# Shaping a minibinder for gamma-glutamylaminecyclotransferase

The target, gamma-glutamylaminecyclotransferase from Percomorphaceae: MARVLFYGTLKKGQPNYHHVLNRNNGNAEFLATAITIQRYPLVIATKDNIPFLLNLPGQGQRVHGELYQVDEKMLKYLDIFESVPNLYQRTVEEVEITEWAGKEEEKPPGRTIDAFVYSTTAYQPSWLSLPTYKSYDSYGDHGLTYVCEED

The starting design, a 90-residue minibinder: NEDDVKISKERDKQLLQASRRMIKVAKALFGLDRKEAAKKVIEFALDTYKDYLSEKTLKILKELYEELKKEKPDKKKLKKLRDKMIAAVL

Modelled complex:
């Protein structure tokens, strides 16, 4: 079992959440809302309005996300989905729990926990001038709605 | 062995399900057009996932890659290869 923080299109109500719900990909259980301890630039880039977390620690803002416990099958699927290590990399990050929603007996004793996070070092330099976000919402008032994948 | 075949089909299906997003993200990260992004994603899959995927899927991916390398790829051949890969995971 592994813990993963989703900050982008895989969050509940976001365009790719159905991959998390698909039992053929493995099992995922929602545990909490959480915020990264470290700052990272979360940007929305290109004409397809893709959220990217840039692996530039100390820049941008602390990033809000959803913490899940996933089995090994789901973790493998997520690595494939994120094309690890070629497009994204998976790192261990300390996150601060903001609201626990899991089983009370599974609640960690402290306010922070380690979780996997997907980020990229392959971003274009021009993206460093884009606005950064604390929380991603495809349907937010920025008007940069995620463009779904096509055939 | 049937268990090995079933596991291999699930792995192939996972790659197929992710492939459209992989191409989209590769376009963004590398500033590539769709053809070049597709070639890049296939190259990554052949390099990173060769021991994970079935031999049938690996063969189809290589054929797709070689066709995409051509100056003017045959659209009917690309469609046939894509359909063959989809059928292999059903």
């Amino acid at each position: 079992m592994a813990r993963v923080l989703f900050y982008g299109t895989l969050k509940k109500g976001q365009p790719n959440y159905h991959h998390v719900l698909n039992r053929n990909n493995g099992n995922a259980e929602f545990l909490a809302t959480a915020i990264t301890i470290q700052r990272y630039p979360l940007v929305i880039a290109t004409k397809d309005n893709i959220p990217f977390l840039l692996n530039l620690p100390g820049q941008g803002q602390r990033v809000h996300g959803e913490l899940y416990q996933v089995d090994e099958k789901m973790l493998k699927y997520l690595d494939i989905f994120e094309s690890v290590p070629n497009l994204y990399q998976r790192t261990v990050e300390e996150v601060e729990i903001t609201e626990w929603a899991g089983k009370e007996e599974e609640k960690p004793p402290g306010r922070t926990i380690d979780a996997f996070v997907y980020s990229t070092t392959a971003y274009q330099p021009s993206w460093l001038s884009l606005p950064t976000y604390k929380s991603y919402d495809s349907y937010g008032d920025h008007g940069l709605t995620y463009v779904c994948e096509e055939d | 062995n049937e268990d090995d075949v079933k596991i291999s089909k699930e792995r192939d299906k996972q790659l197929l399900q992710a492939s459209r997003r992989m191409i989209k993200v590769a376009k963004a990260l590398f500033g590539l057009d769709r053809k070049e992004a597709a070639k890049k994603v296939i190259e990554f899959a052949l390099d990173t996932y060769k021991d994970y995927l079935s031999e049938k899927t690996l063969k189809i991916l290589k054929e797709l890659y070689e066709e995409l390398k051509k100056e003017k790829p045959d659209k009917k051949k690309l469609k046939k290869l894509r359909d063959k890969m989809i059928a292999a995971v059903l």

The binder lays its first helix across a hydrophobic target surface that includes F52, I80, F81, L87 and W127. Acidic target residues, among them D48, E82, E149 and D151, lie alongside. The binder's second helix and the loop after it reach target K76, I80, N86 and L87.

All structures and binding changes here are computed, not measured in a lab. Each mutant is compared with the parent, meaning the best design so far.

## The W127 patch and the periphery

Binder A28, in helix 1, rests against target T46, F52 and W127, and its backbone hydrogen bonds to target Q124. What is your call on A28->D: keep, cut, or indifferent?

Cut; predicted binding worsens. The aspartate hydrogen bonds to target T46 and touches D48 and I50, but loses F52, W127 and Q124. Giving up aromatic contacts while placing a negative charge beside D48 probably costs more than the new bond returns.

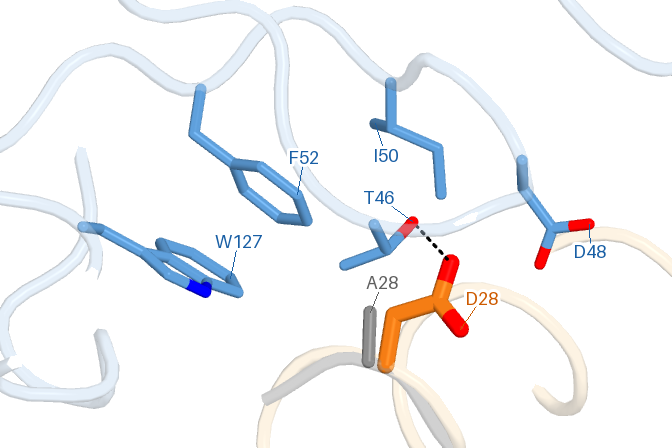
Binder A28->D, with the old side chain in gray, the new one in orange, and target T46, D48, I50, F52 and W127 in blue. Throughout, dashed lines are the polar contacts of just the one model drawn; the description keeps to bonds found in a majority of the models.

Binder K62, in helix 3, has no lasting contact with the target. True or false: relative to the parent, K62->R would favor binding?

False; predicted binding is essentially unaffected, and K62 stays. Arginine also makes no lasting contact, so the target presumably has little way to tell these positive side chains apart.

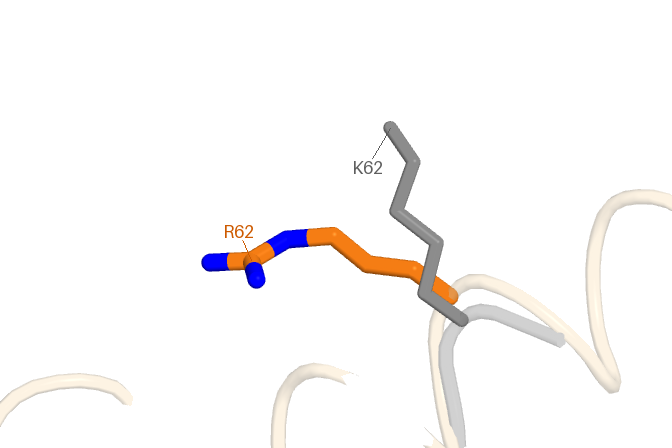
Binder K62->R, with no target residue near enough to draw.

Binder F30, in helix 1, leans on target L87. Would you estimate that F30->Y improves, impairs, or maintains binding?

It is predicted to maintain binding, and the parent keeps F30. Tyrosine touches L87 too, suggesting that the shared ring does the work and the hydroxyl adds little.

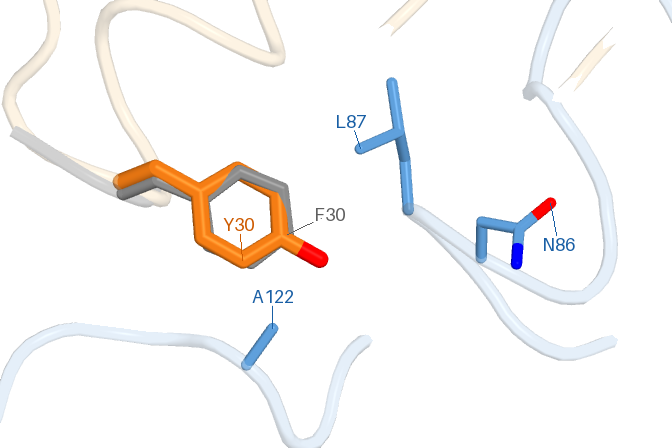
Binder F30->Y beside target N86, L87 and A122.

## Around Y77, I80 and F81

Binder Q14, in helix 1, lies against target Y77. Is Q14->I one to keep, one to cut, or indifferent?

Indifferent; modelled binding is flat, so Q14 remains. Isoleucine preserves the Y77 contact, which seems to accept either a polar or a hydrophobic partner. Elsewhere, gains and losses may cancel: for example, binder L29 reaches target T120, while binder A18 loses target F81.

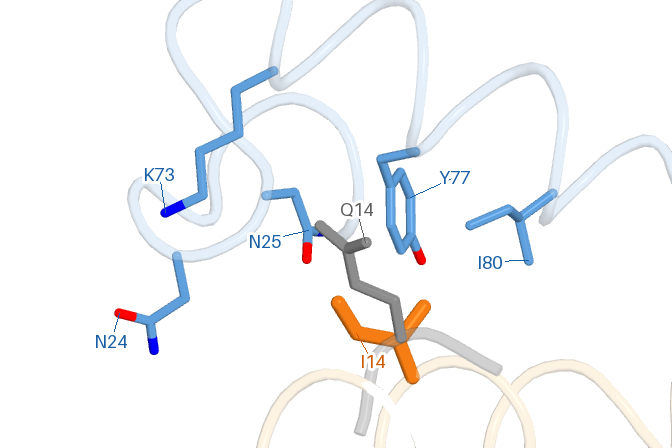
Binder Q14->I with target N24, N25, K73, Y77 and I80.

In binder helix 1, R21 touches target F81 and E149, hydrogen bonds to the F81 backbone and forms a salt bridge with E82. Binder F30 touches target L87, while the binder's loop residue Y49 contacts target I80 and hydrogen bonds to the V84 backbone. True or false: R21->N, F30->L and Y49->F together would favor binding?

False; they are predicted to disfavor it strongly, and the parent stands. The mutant cannot be placed reliably on the target, so its contacts are unknown. Short, neutral asparagine is unlikely to replace arginine's interactions, but this mutant cannot separate the three mutations.

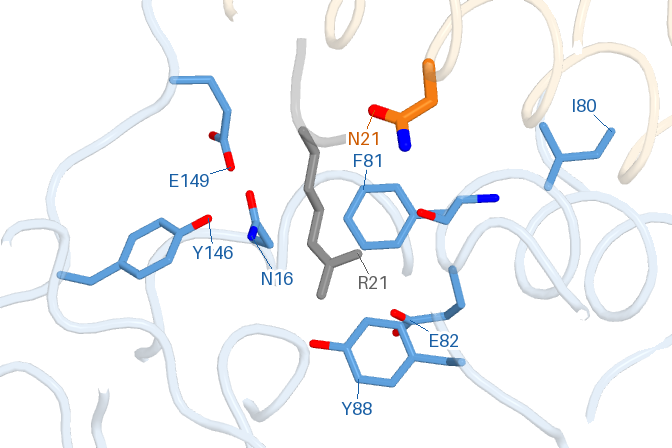
Binder R21->N, with the mutant overlaid on the parent's pose, near target F81, E82, Y88, Y146 and E149.

In binder helix 1, L15 only grazes target I80, while R20 touches target E149 and forms a salt bridge with D151. Binder Y49 still meets target I80 and the V84 backbone. Do you expect L15->F, R20->H and Y49->F together to improve, impair, or maintain binding?

They improve predicted binding, and this mutant becomes the parent. Binder F15 has no persistent contact, H20 rests on target E150 without the old salt bridge, and F49 keeps target I80 without the hydrogen bond. Binder K27 now pairs with target D151, the backbone bond to target Q124 passes from binder A28 to L29, and binder R21 and K24 stop packing against target E149. These contacts do not clearly explain the gain, and no single mutation can claim it.

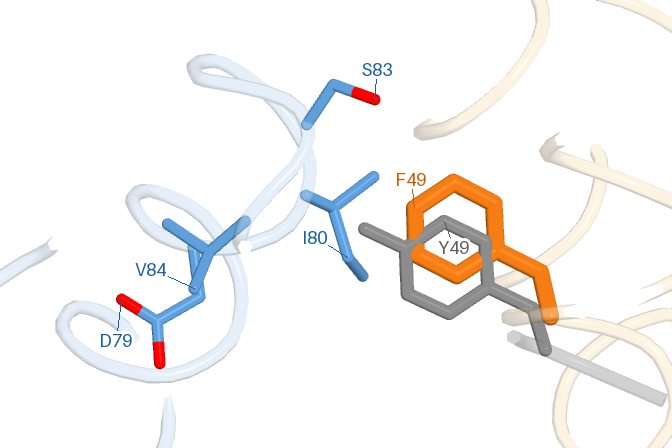
Binder Y49->F beside target D79, I80, S83 and V84.

## The F52 surface and the acidic flank

Binder L29, in helix 1, nestles among target F52, L87, A122 and W127, with its backbone bonded to Q124. How would you call L29->Y: keep, cut, or indifferent?

Cut; computed binding falls sharply. Tyrosine retains only target L87 and A122. Its long, rigid ring and polar tip probably fit poorly where leucine's branched end meets F52 and W127.

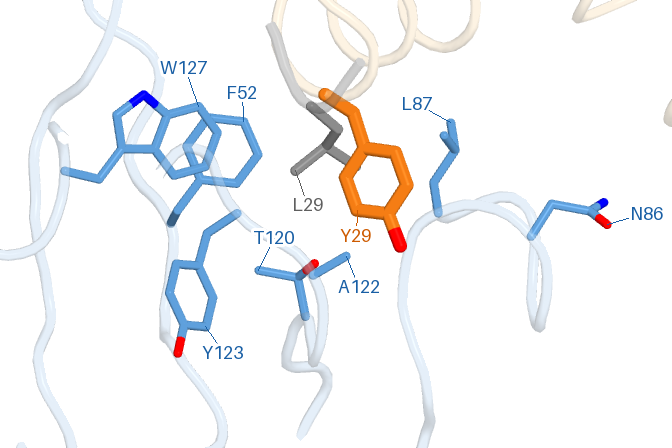
Binder L29->Y among target F52, L87, A122 and W127.

In binder helix 1, A18 touches target F81, and A28 touches target T46, F52 and W127. In the loop, binder F49 rests on target I80. True or false: combining A18->E, A28->M and F49->L would favor binding?

False; binding is expected to be far weaker, and the mutant is dropped. No dependable bound arrangement emerges. Larger side chains may crowd the two alanine sites, though the lost ring at position 49 could also matter.

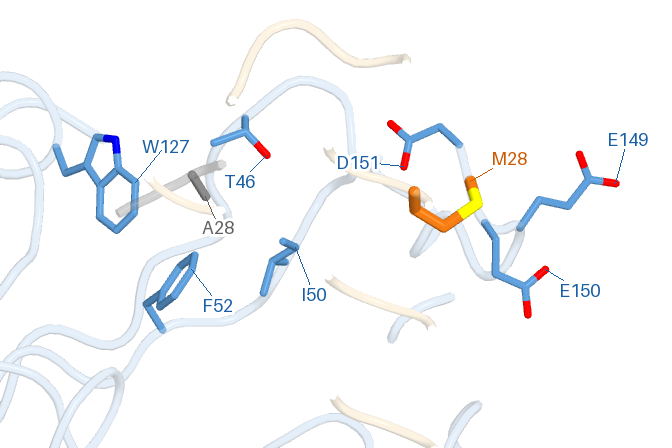
Binder A28->M, with the mutant overlaid on the parent's pose, near target T46, I50, F52 and W127.

Binder R34, in helix 2, forms a salt bridge with target D151 in this parent. What is your estimate for R34->Q: does it improve, impair, or maintain binding?

Modelled binding is maintained, and R34 stays. Glutamine makes no consistent contact, and binder K27 also loses its bridge to D151, while binder H20 and R21 gain contact with target E149. Those gains may compensate, or charge pairs at the end of the target chain may simply contribute little.

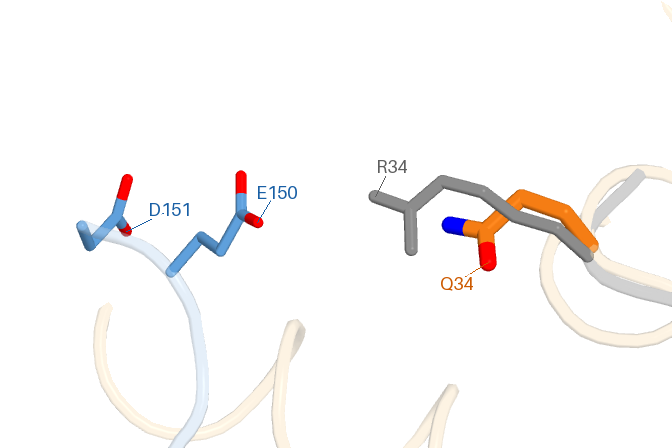
Binder R34->Q near target E150 and D151.

Binder R21, in helix 1, lies against target F81, hydrogen bonds to its backbone and pairs with E82. Keep, cut, or indifferent: where does R21->L belong?

Cut; predicted binding is much worse. The mutant has no trustworthy placement from which to read contacts. Leucine can supply neither the hydrogen bond nor the salt bridge, so this lone mutation suggests that arginine's reach and charge anchor the helix.

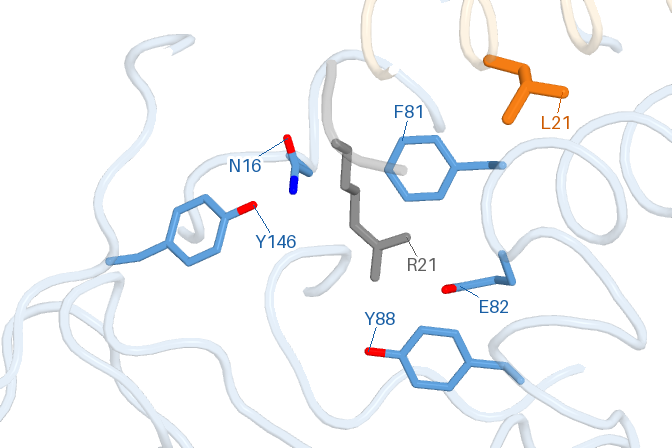
Binder R21->L, with the mutant overlaid on the parent's pose, near target N16, F81, E82, Y88 and Y146.

Binder Q17, in helix 1, brushes target H19, N22, N25 and Y77. Binder L29 sits among target F52, L87, A122 and W127, and binder F49 meets target I80. True or false: Q17->I, L29->A and F49->W together would favor binding?

False; they are predicted to disfavor it, and none is kept. Binder I17 just grazes target H19, W49 retains target I80, and F30 gains target A122. Binder A29 keeps A122 and the backbone bond to target Q124 but loses F52, L87 and W127. An underfilled hydrophobic patch is a plausible cause, although the other mutations may contribute.

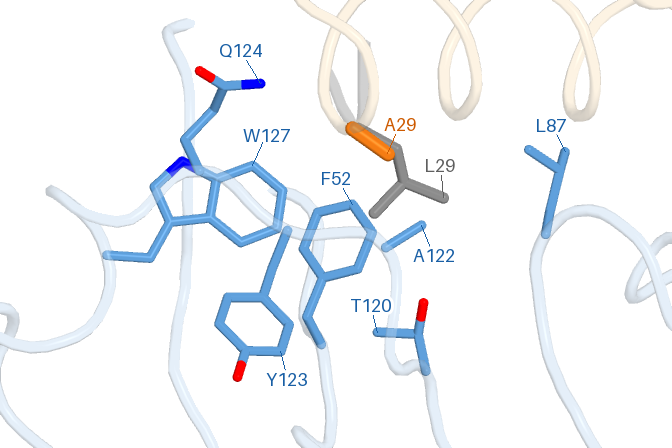
Binder L29->A with target F52, L87, A122, Q124 and W127.

Binder A28 presents its methyl group to target T46, F52 and W127. Would A28->R improve, impair, or maintain binding?

It greatly impairs predicted binding, so alanine stays. Arginine touches target T46 and gains a salt bridge with D48, yet loses F52 and W127, just as aspartate does. With both charges faring poorly, the site appears to need a small, nonpolar side chain.

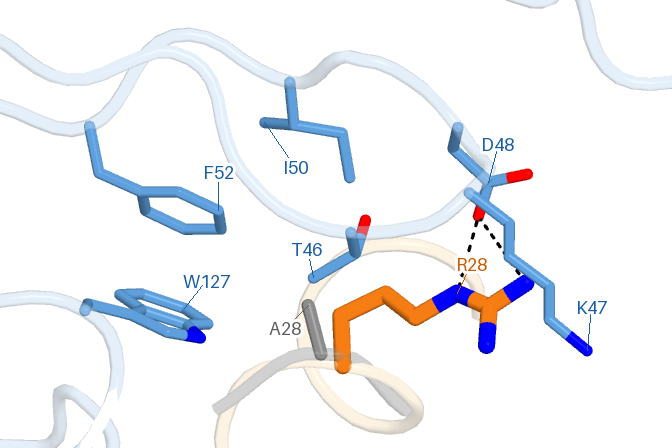
Binder A28->R beside target T46, D48, F52 and W127.

## The I80 side and the outlying scaffold

Binder M22, in helix 1, contacts target I80 and S83. What is your call on M22->Q: keep, cut, or indifferent?

Keep; predicted binding improves, making this the new parent. Glutamine hydrogen bonds to the backbone of target I80 and touches S83 and L87, while binder K27 loses its bridge to target D151. The likely advantage is that glutamine has roughly methionine's reach but ends in an amide that can satisfy a backbone carbonyl.

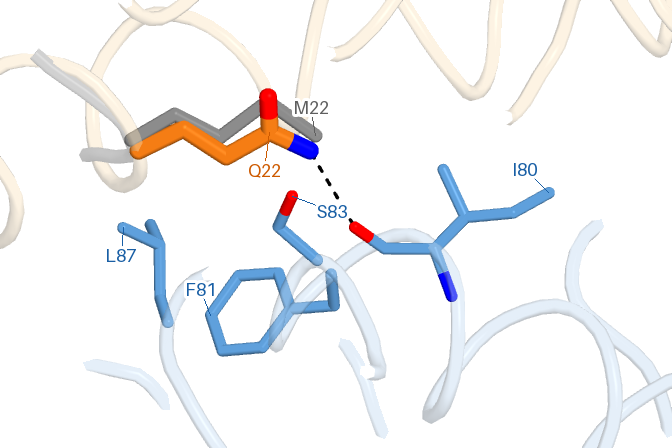
Binder M22->Q with target I80, F81, S83 and L87.

Binder V89, in helix 4, has no regular partner on the target. True or false: V89->A would favor binding?

False; computed binding is about the same, and V89 is retained. Alanine finds no partner either, as expected for a position away from the interface.

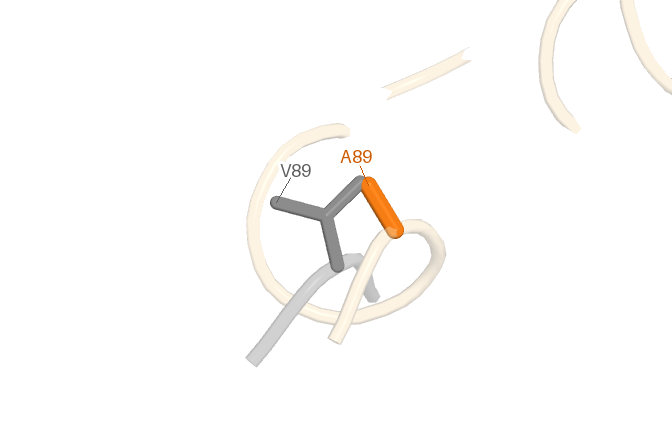
Binder V89->A, with no target residue within drawing range.

Binder A18, in helix 1, now touches target I80 and F81. In the binder's loop, F49 meets target I80, and Y52 meets target K76 and I80. Do you estimate that A18->G, F49->I and Y52->P together improve, impair, or maintain binding?

They are predicted to impair it severely, and the parent is unchanged. All three positions lose their hold on the target, and binder T48 loses its hydrogen bond to target N86. A new salt bridge from binder D51 to target K76 does not make up for this. Uncovering I80 is a likely cause, and glycine and proline may also disturb the backbone, but the individual effects are unresolved.

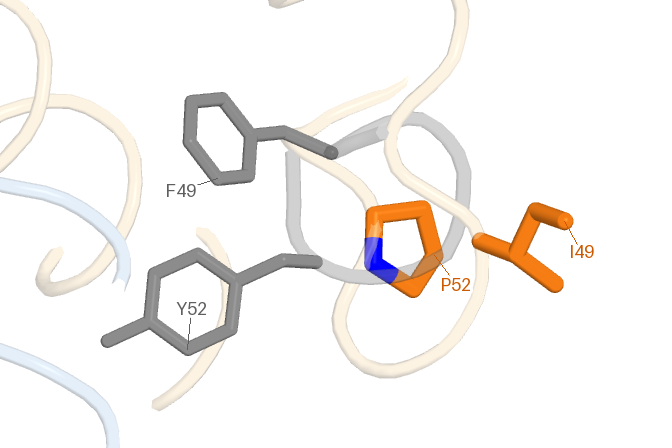
Binder F49->I and Y52->P, with the parent overlaid on the mutant's pose and no target residue near enough to draw.

## The interface as a whole

The best design overall carries L15->F, R20->H, M22->Q and Y49->F. Its interface is modelled with confidence, and it is predicted to bind better than the starting design.

Its sequence: NEDDVKISKERDKQFLQASHRQIKVAKALFGLDRKEAAKKVIEFALDTFKDYLSEKTLKILKELYEELKKEKPDKKKLKKLRDKMIAAVL

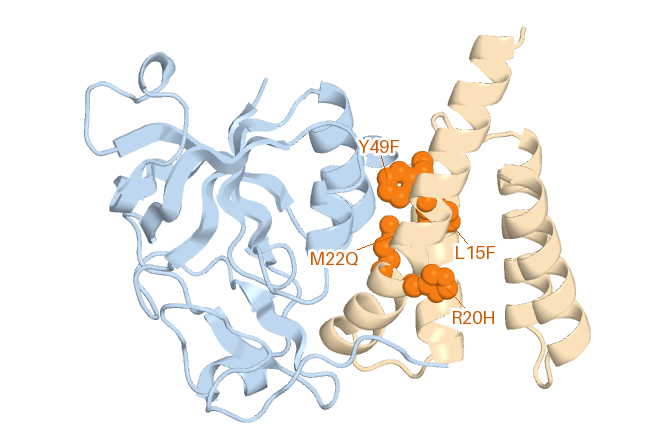
The final complex, with the target in pale blue, the binder in pale orange and side chains that differ from the start as orange spheres.

The predictions favor a binder whose first helix combines close hydrophobic fit with well-placed polar groups. Single mutations give the clearest support for arginine at 21 to engage target F81 and E82, glutamine at 22 to bond to the target's I80 backbone, and a small alanine at 28 with a medium-sized leucine at 29 against target F52 and W127. At binder position 30, either phenylalanine or tyrosine serves against target L87.

Binder A18, F49 and Y52 cover target I80 with one small and two aromatic side chains, though their support comes only from combined mutations. Binder V25, F44 and T48 add contacts around target N86 and L87 but remain untested.

The predictions argue against charge or bulk at binder position 28, a large ring or probably a very small side chain at 29, and a shorter, neutral residue at 21. Salt bridges to the target's acidic tail appear dispensable, and a new charge pair is a poor trade when it costs packing against target F52, W127 or I80.